# Nanobody design against a HicA family toxin

The target is the type II toxin-antitoxin system HicA family toxin from Campylobacter concisus.

Target sequence: MPYEDRVDKLVKKIRKSIKNVRFDDLKKILEAIGYDCIKRNTGSHHTFRKEGHLPLVIPKANPVNPAYVRIVLEVYDNHTSL

Starting nanobody, numbered sequentially: QVQLVESGGGSVQAGGSLRLSCAASGNISSWEVLGWFRQGPGKEREGVASIEIGGGSTYYTDSVKGRFTISQDNAKNTIYLQMNSLKPEDTAMYFCAGYLIYDDDDDDDKVELYWGRGTQVTVSS

Folding the sequences together gives this model.
Amino acid sequence: MPYEDRVDKLVKKIRKSIKNVRFDDLKKILEAIGYDCIKRNTGSHHTFRKEGHLPLVIPKANPVNPAYVRIVLEVYDNHTSL
Amino acid sequence: QVQLVESGGGSVQAGGSLRLSCAASGNISSWEVLGWFRQGPGKEREGVASIEIGGGSTYYTDSVKGRFTISQDNAKNTIYLQMNSLKPEDTAMYFCAGYLIYDDDDDDDKVELYWGRGTQVTVSS
């Protein structure tokens, strides 16, 4: 799967440096593993939803706060294990 | 110390109701999302329902829509799962889970996923 291979490469890059991650990179990763992005009334926060999973609320920022990068990496890792 | 503590599990006949509670330590507003998961015998753990604490938006897995309702009581730092029209296939260990995010201006931010110990729900036919 070419798209999934590109996301795996992106994830590997992000693990090396979590402090300079773009919001669009996290969005690509989450969408690749089945999350839908839903924009909220708050303007800056985006909710990512996948049936049967906890939703993720991520503020749009460049760079994204590393705390949210760590969540996305954990969710990505668990997706491939489950 | 961070804890999620479930209660309200038990045995009930099919068609019955139960209300689960999950008490979150600290101020519930420090949690981004809280939710319920379940694991039946020999099955993988699955998400059941969740709530965004700040906005109140709720989400449900398809198999429980219309039967289960998640809610929050901020004064008690608690979320609930009202479970109606219970079926034998709802039999599982039910776990509370959530993301706790420390907003630290000194760049020492952490995000942690916490799990409760679970409460058993058994629905007999």

All structures and outcomes here are computed, not measured by experiment.

## Around the target's L54 and P55

The first round pairs Y59I with D109W. Predicted effect on affinity: detrimental. The binder's Y59, in CDR2, rests against target R49 and P55, while D109 in CDR3 only grazes the target. The variant cannot be placed reliably, and either replacement could be responsible. The starting nanobody remains the working design, the best so far.

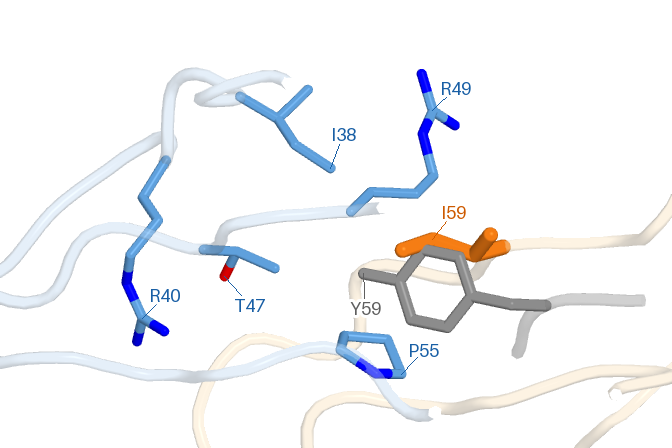
Y59I near target R49 and P55, with the old side chain gray, the new one orange and target residues blue. In every panel, a dashed line is a polar contact in that particular model; a bond that most other predictions lack is treated as absent in the text.

With V33I and L34R in CDR1, the target is predicted to be engaged far worse than by the working design. Binder V33 sits against target L54 and P55, which isoleucine might crowd, and arginine puts a charge on a formerly hydrophobic position. No dependable complex emerges.

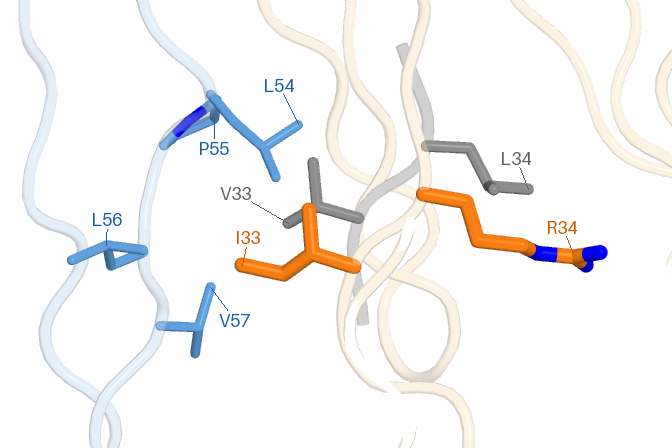
V33I and L34R beside target L54 and P55.

Swap in L34K alone and the nanobody ends up a weaker predicted binder, with no settled pose. Binder L34 hardly reaches target L54, so lost contact explains little. Leucine may instead support the nanobody's own structure.

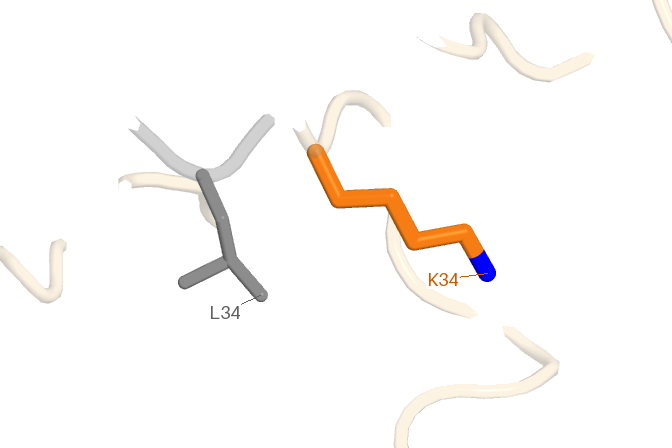
L34K, with no target residue close enough to draw.

Expected effect on affinity of Y99D with I101V, both in CDR3: strongly detrimental. The binder's Y99 covers a hydrophobic patch of target L54, L56 and I71, whereas I101 just brushes target Y68. The pose becomes uncertain. A short, charged aspartate on that patch is the likelier cause, though it is not tested alone.

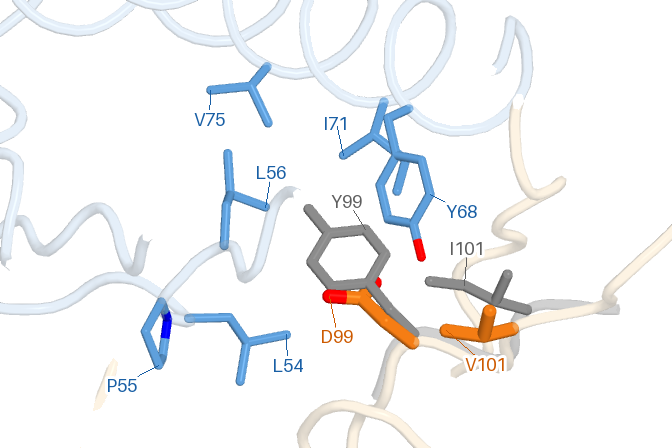
Y99D and I101V, overlaid on the earlier pose, near target L54, L56, Y68 and I71.

With L34H and Y99F in place, modelled engagement is far worse than the working design's. Phenylalanine keeps the ring that covers target L54, L56 and I71, yet no reliable pose is found. Because binder L34 changes too, this does not show that the tyrosine hydroxyl matters.

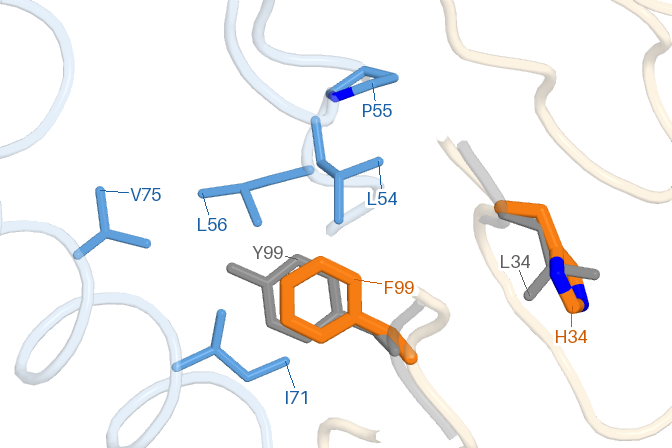
Y99F and L34H, overlaid on the earlier pose, near target L54, L56 and I71.

## CDR2 and the bases of the neighbouring loops

Swap in E52N and K110G and the nanobody is predicted to bind much more weakly. Binder E52, in CDR2, hydrogen-bonds to target T47 and lies against T47 and V57, while K110 in CDR3 skims target A67. The shorter asparagine may not reach T47, and glycine may loosen CDR3, but the unresolved pose cannot separate these ideas.

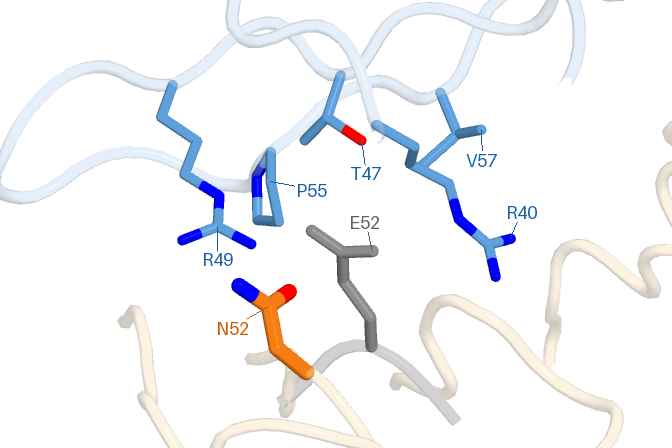
E52N near target T47 and V57.

Predicted effect on affinity, L34Y: detrimental. The binding geometry is again unclear. An aromatic ring fails here as lysine does, which suggests that the binder needs leucine's particular fit more than its faint contact with target L54.

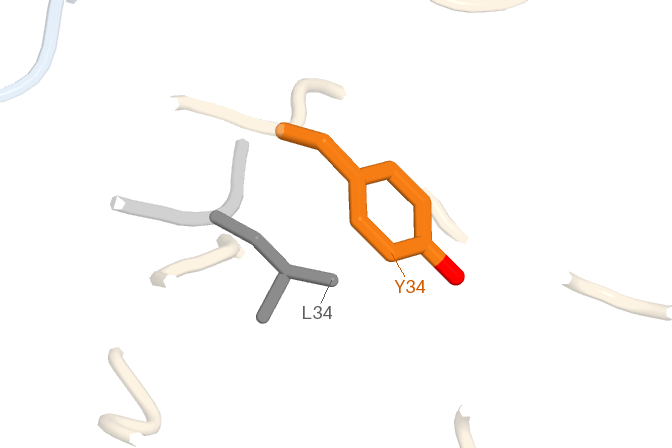
L34Y, with no target residue within drawing range.

With Y59W and G98I in place, the target is expected to be engaged far less well. Tryptophan enlarges the ring facing target R49 and P55, and isoleucine adds bulk at the base of CDR3, where glycine lies just within reach of target L54. Either could prevent a close fit, and no convincing arrangement is found.

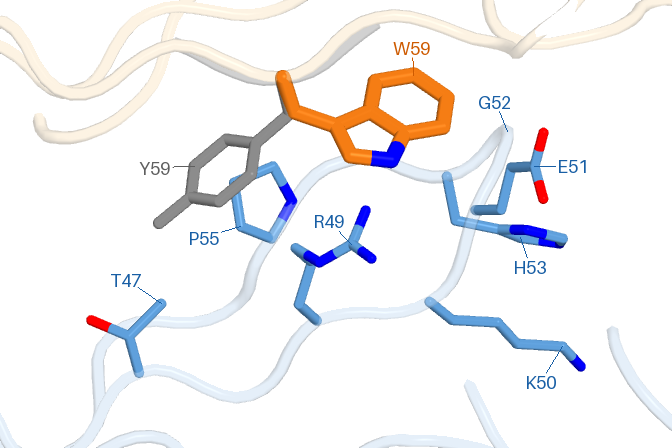
Y59W, overlaid on the earlier pose, near target R49 and P55.

Swap in S50V and the result is a much weaker predicted binder. The small serine in CDR2 sits against target P55, and with valine the model finds no firm pose. Since this replacement comes alone, the position is clearly sensitive, perhaps because it has no room for branching or needs the hydroxyl.

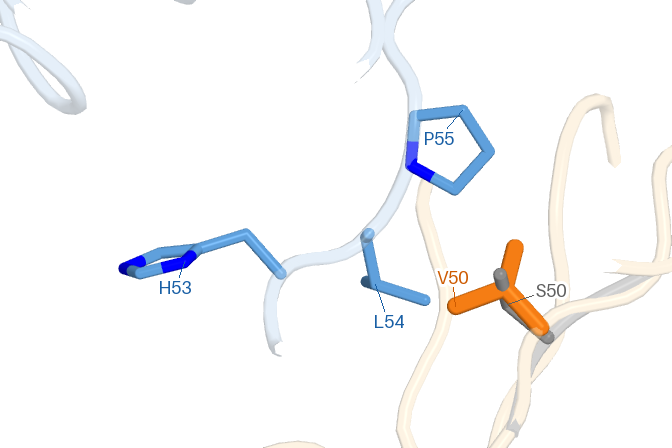
S50V beside target H53, L54 and P55.

Computed effect on affinity of S57G with G98E: detrimental. Binder S57, in CDR2, makes only glancing contact with target R40, as G98 does with target L54. The variant's placement is doubtful. Glutamate may be too large or too polar beside that leucine, although its effect is not isolated.

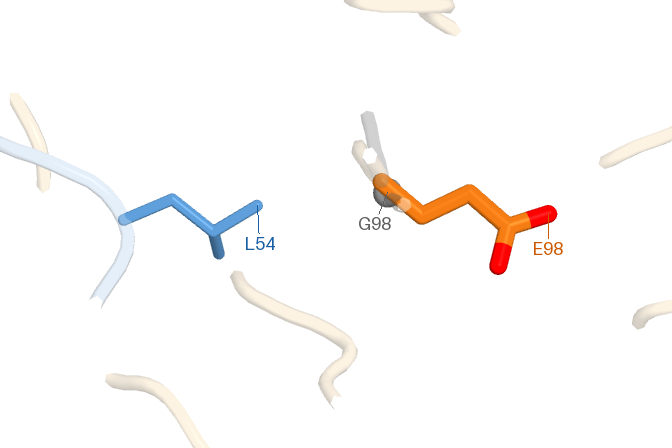
G98E near target L54.

With G35L and G98P in place, predicted engagement falls far below the working design's. Both binder glycines lie at the fringe of target L54, and without them no credible complex forms in the model. They may leave space for that leucine or permit backbone shapes the loops need.

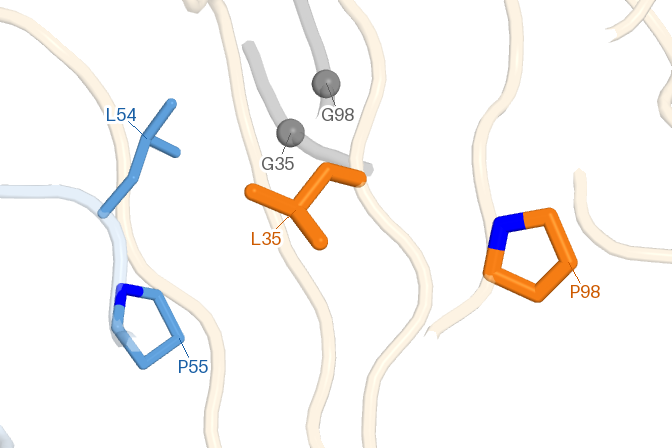
G35L and G98P near target L54 and P55.

Swap in G35I and Y59W and the nanobody again ends up a far weaker binder in prediction, with an undetermined pose. One replacement adds bulk near target L54, the other against target R49 and P55. Both positions have now appeared in several losing pairs, but never alone.

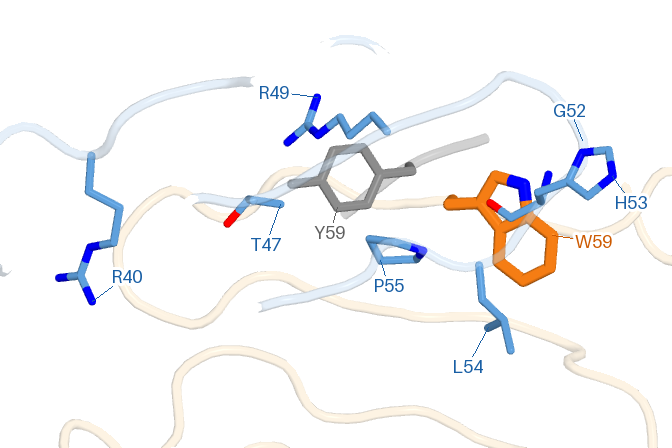
Y59W near target R49, L54 and P55.

Expected effect on affinity of L34V with Y59I: detrimental. Both remain hydrophobic, but binder position 34 shrinks and position 59 loses its flat ring against target R49 and P55. The pose is unreliable, hinting that shape matters as well as hydrophobicity. The working design is still the starting sequence.

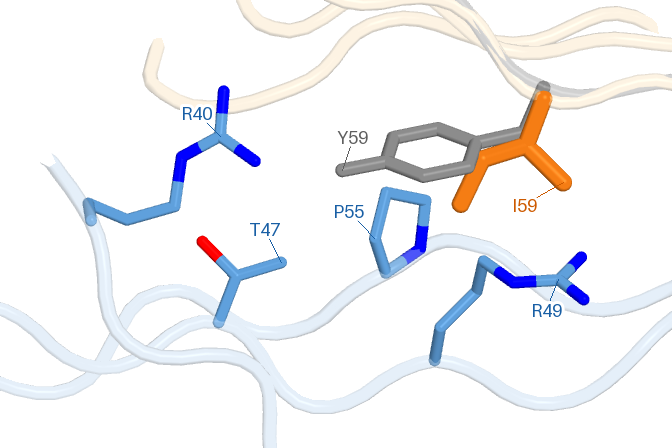
Y59I, overlaid on the earlier pose, near target R49 and P55.

## The target's helix and P55

With D109L in place, the target is predicted to be engaged far better than by the working design. The binder's aspartate only grazes target N65, A67 and R70, whereas leucine settles against N65 and A67. Elsewhere, binder Y60 gains a hydrogen bond, involving backbone, with target R49. Leucine plausibly covers the small, nonpolar alanine without the cost of stripping water from a charge. The earlier tryptophan here came with Y59I, so it cannot be judged separately. D109L joins the working design.

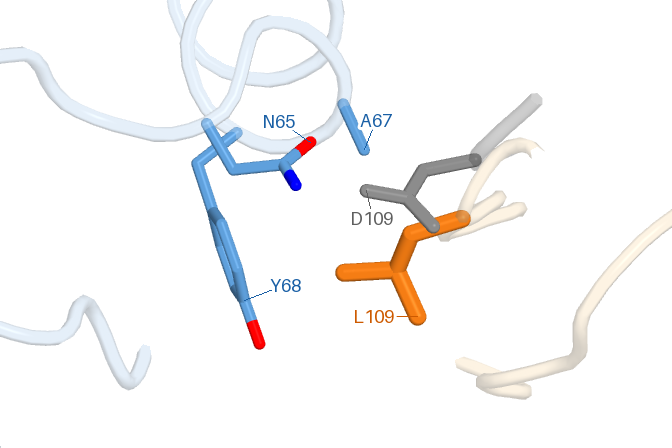
D109L beside target N65, A67 and Y68.

Swap in L34R and L109V and predicted binding becomes far weaker, with no trustworthy pose. Valine may be too short to cover target N65 and A67 as leucine does. However, every replacement of binder L34 has accompanied a loss, so arginine could account for this one. Both leucines stay.

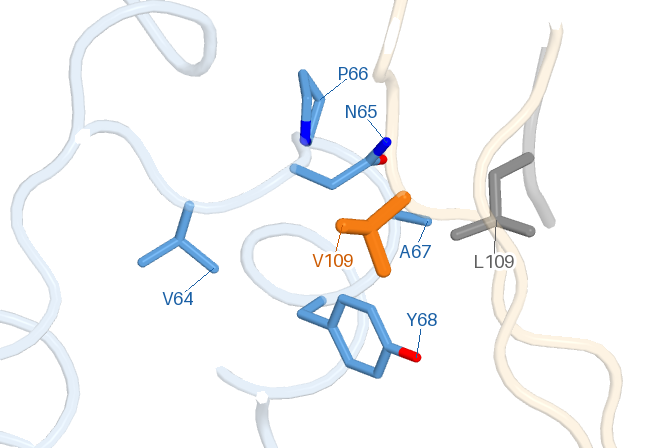
L109V, overlaid on the earlier pose, near target N65 and A67.

Predicted effect on affinity, V33S: detrimental. Like valine, serine touches target P55, and it adds a hydrogen bond to that proline's backbone. Yet binder S50 loses its contact with P55, and binder Y60 loses its bond to target R49. One new hydrogen bond apparently does not repay a disturbed fit nearby, and V33 is kept.

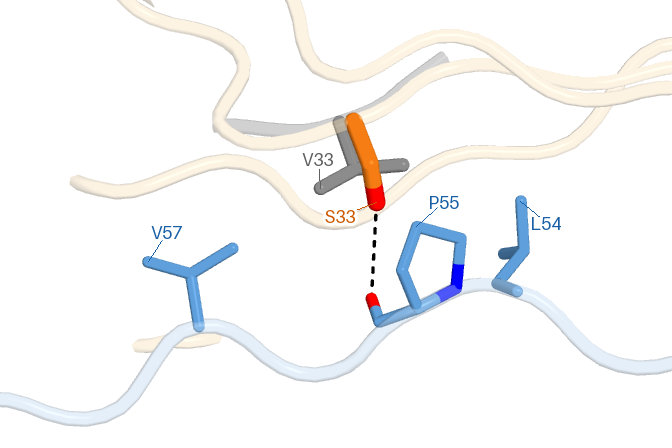
V33S beside target L54, P55 and V57.

## The rim of the interface

With S57T and K110R in place, modelled engagement is better than the working design's. Binder S57, which by now hydrogen-bonds to target R40, becomes a threonine that only skims target K39. Binder K110 sits near the like-charged target R70, while its arginine replacement just brushes target A67. Eased repulsion might help, but arginine is also positive, and the contacts give no clear explanation. Both replacements are carried forward.

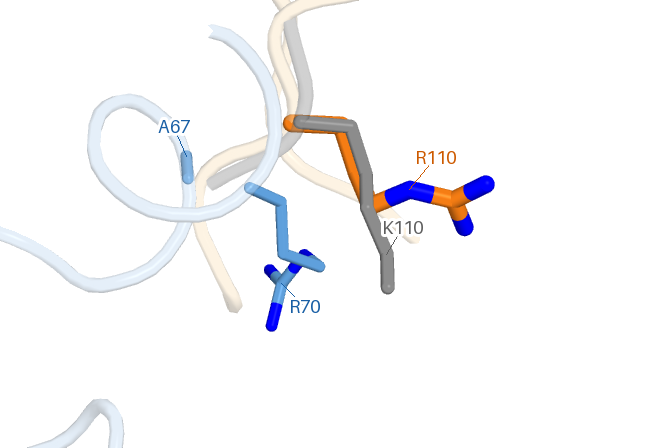
K110R near target A67 and R70.

Swap in E32L and I101R and the nanobody ends up a stronger predicted binder. In CDR1, binder E32 lies against target V57, whereas leucine only grazes V57 and Y68. Binder position 101 barely reaches target Y68 before or after. Removing a charge from beside a valine may help, but no added packing explains the gain, and neither replacement can take sole credit. Both are kept.

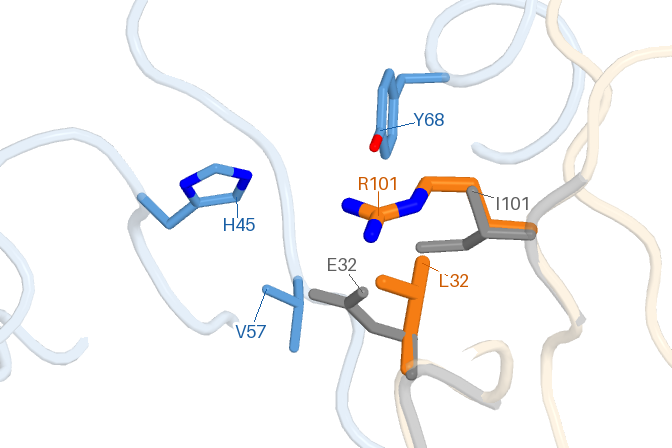
E32L and I101R near target H45, V57 and Y68.

## The whole interface

This last working design is the best overall. It carries E32L, S57T, I101R, D109L and K110R, has a confidently modelled interface, and is predicted to bind far better than the starting nanobody.

Final sequence: QVQLVESGGGSVQAGGSLRLSCAASGNISSWLVLGWFRQGPGKEREGVASIEIGGGTTYYTDSVKGRFTISQDNAKNTIYLQMNSLKPEDTAMYFCAGYLRYDDDDDDLRVELYWGRGTQVTVSS

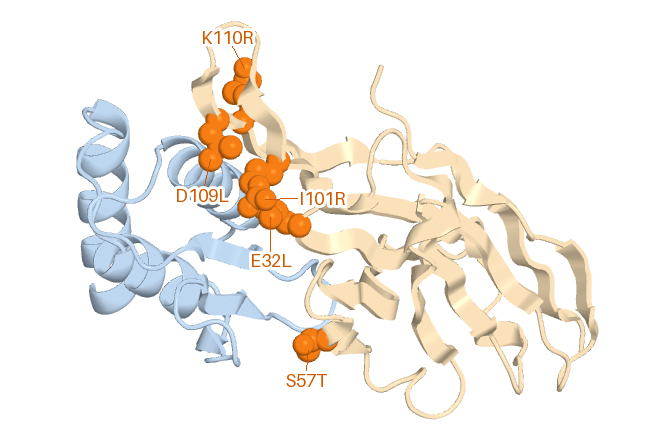
The final complex, with the target pale blue, the binder pale orange and side chains that differ from the start as orange spheres.

The predictions favor a close fit around the target's L54 and P55. Binder V33 and the small S50 meet P55, Y59 covers target I38, R49 and P55, and F37 lies against target H53 and L54. The aromatic Y99 spans target L54, L56 and I71. Along the target's helix, the predictions favor nonpolar cover, above all leucine at binder position 109 against N65, A67 and Y68, with V111 alongside.

Hydrogen bonds surround this packing: binder E52 to target T47, G47 to target G52, Y60 to target R49, and T61 and D62 to target E51. Like charges remain close in the final model, binder D62 to target E51 and binder R110 to target R70, so they appear tolerable.

The predictions argue against replacing binder L34, putting valine at 50, putting serine at 33, or keeping aspartate at 109. Less certainly, since the evidence comes from pairs, they favor leaving binder G35 and G98 as glycines and retaining E52, Y59 and Y99. The predicted gains all come from positions at the rim, with the core left intact.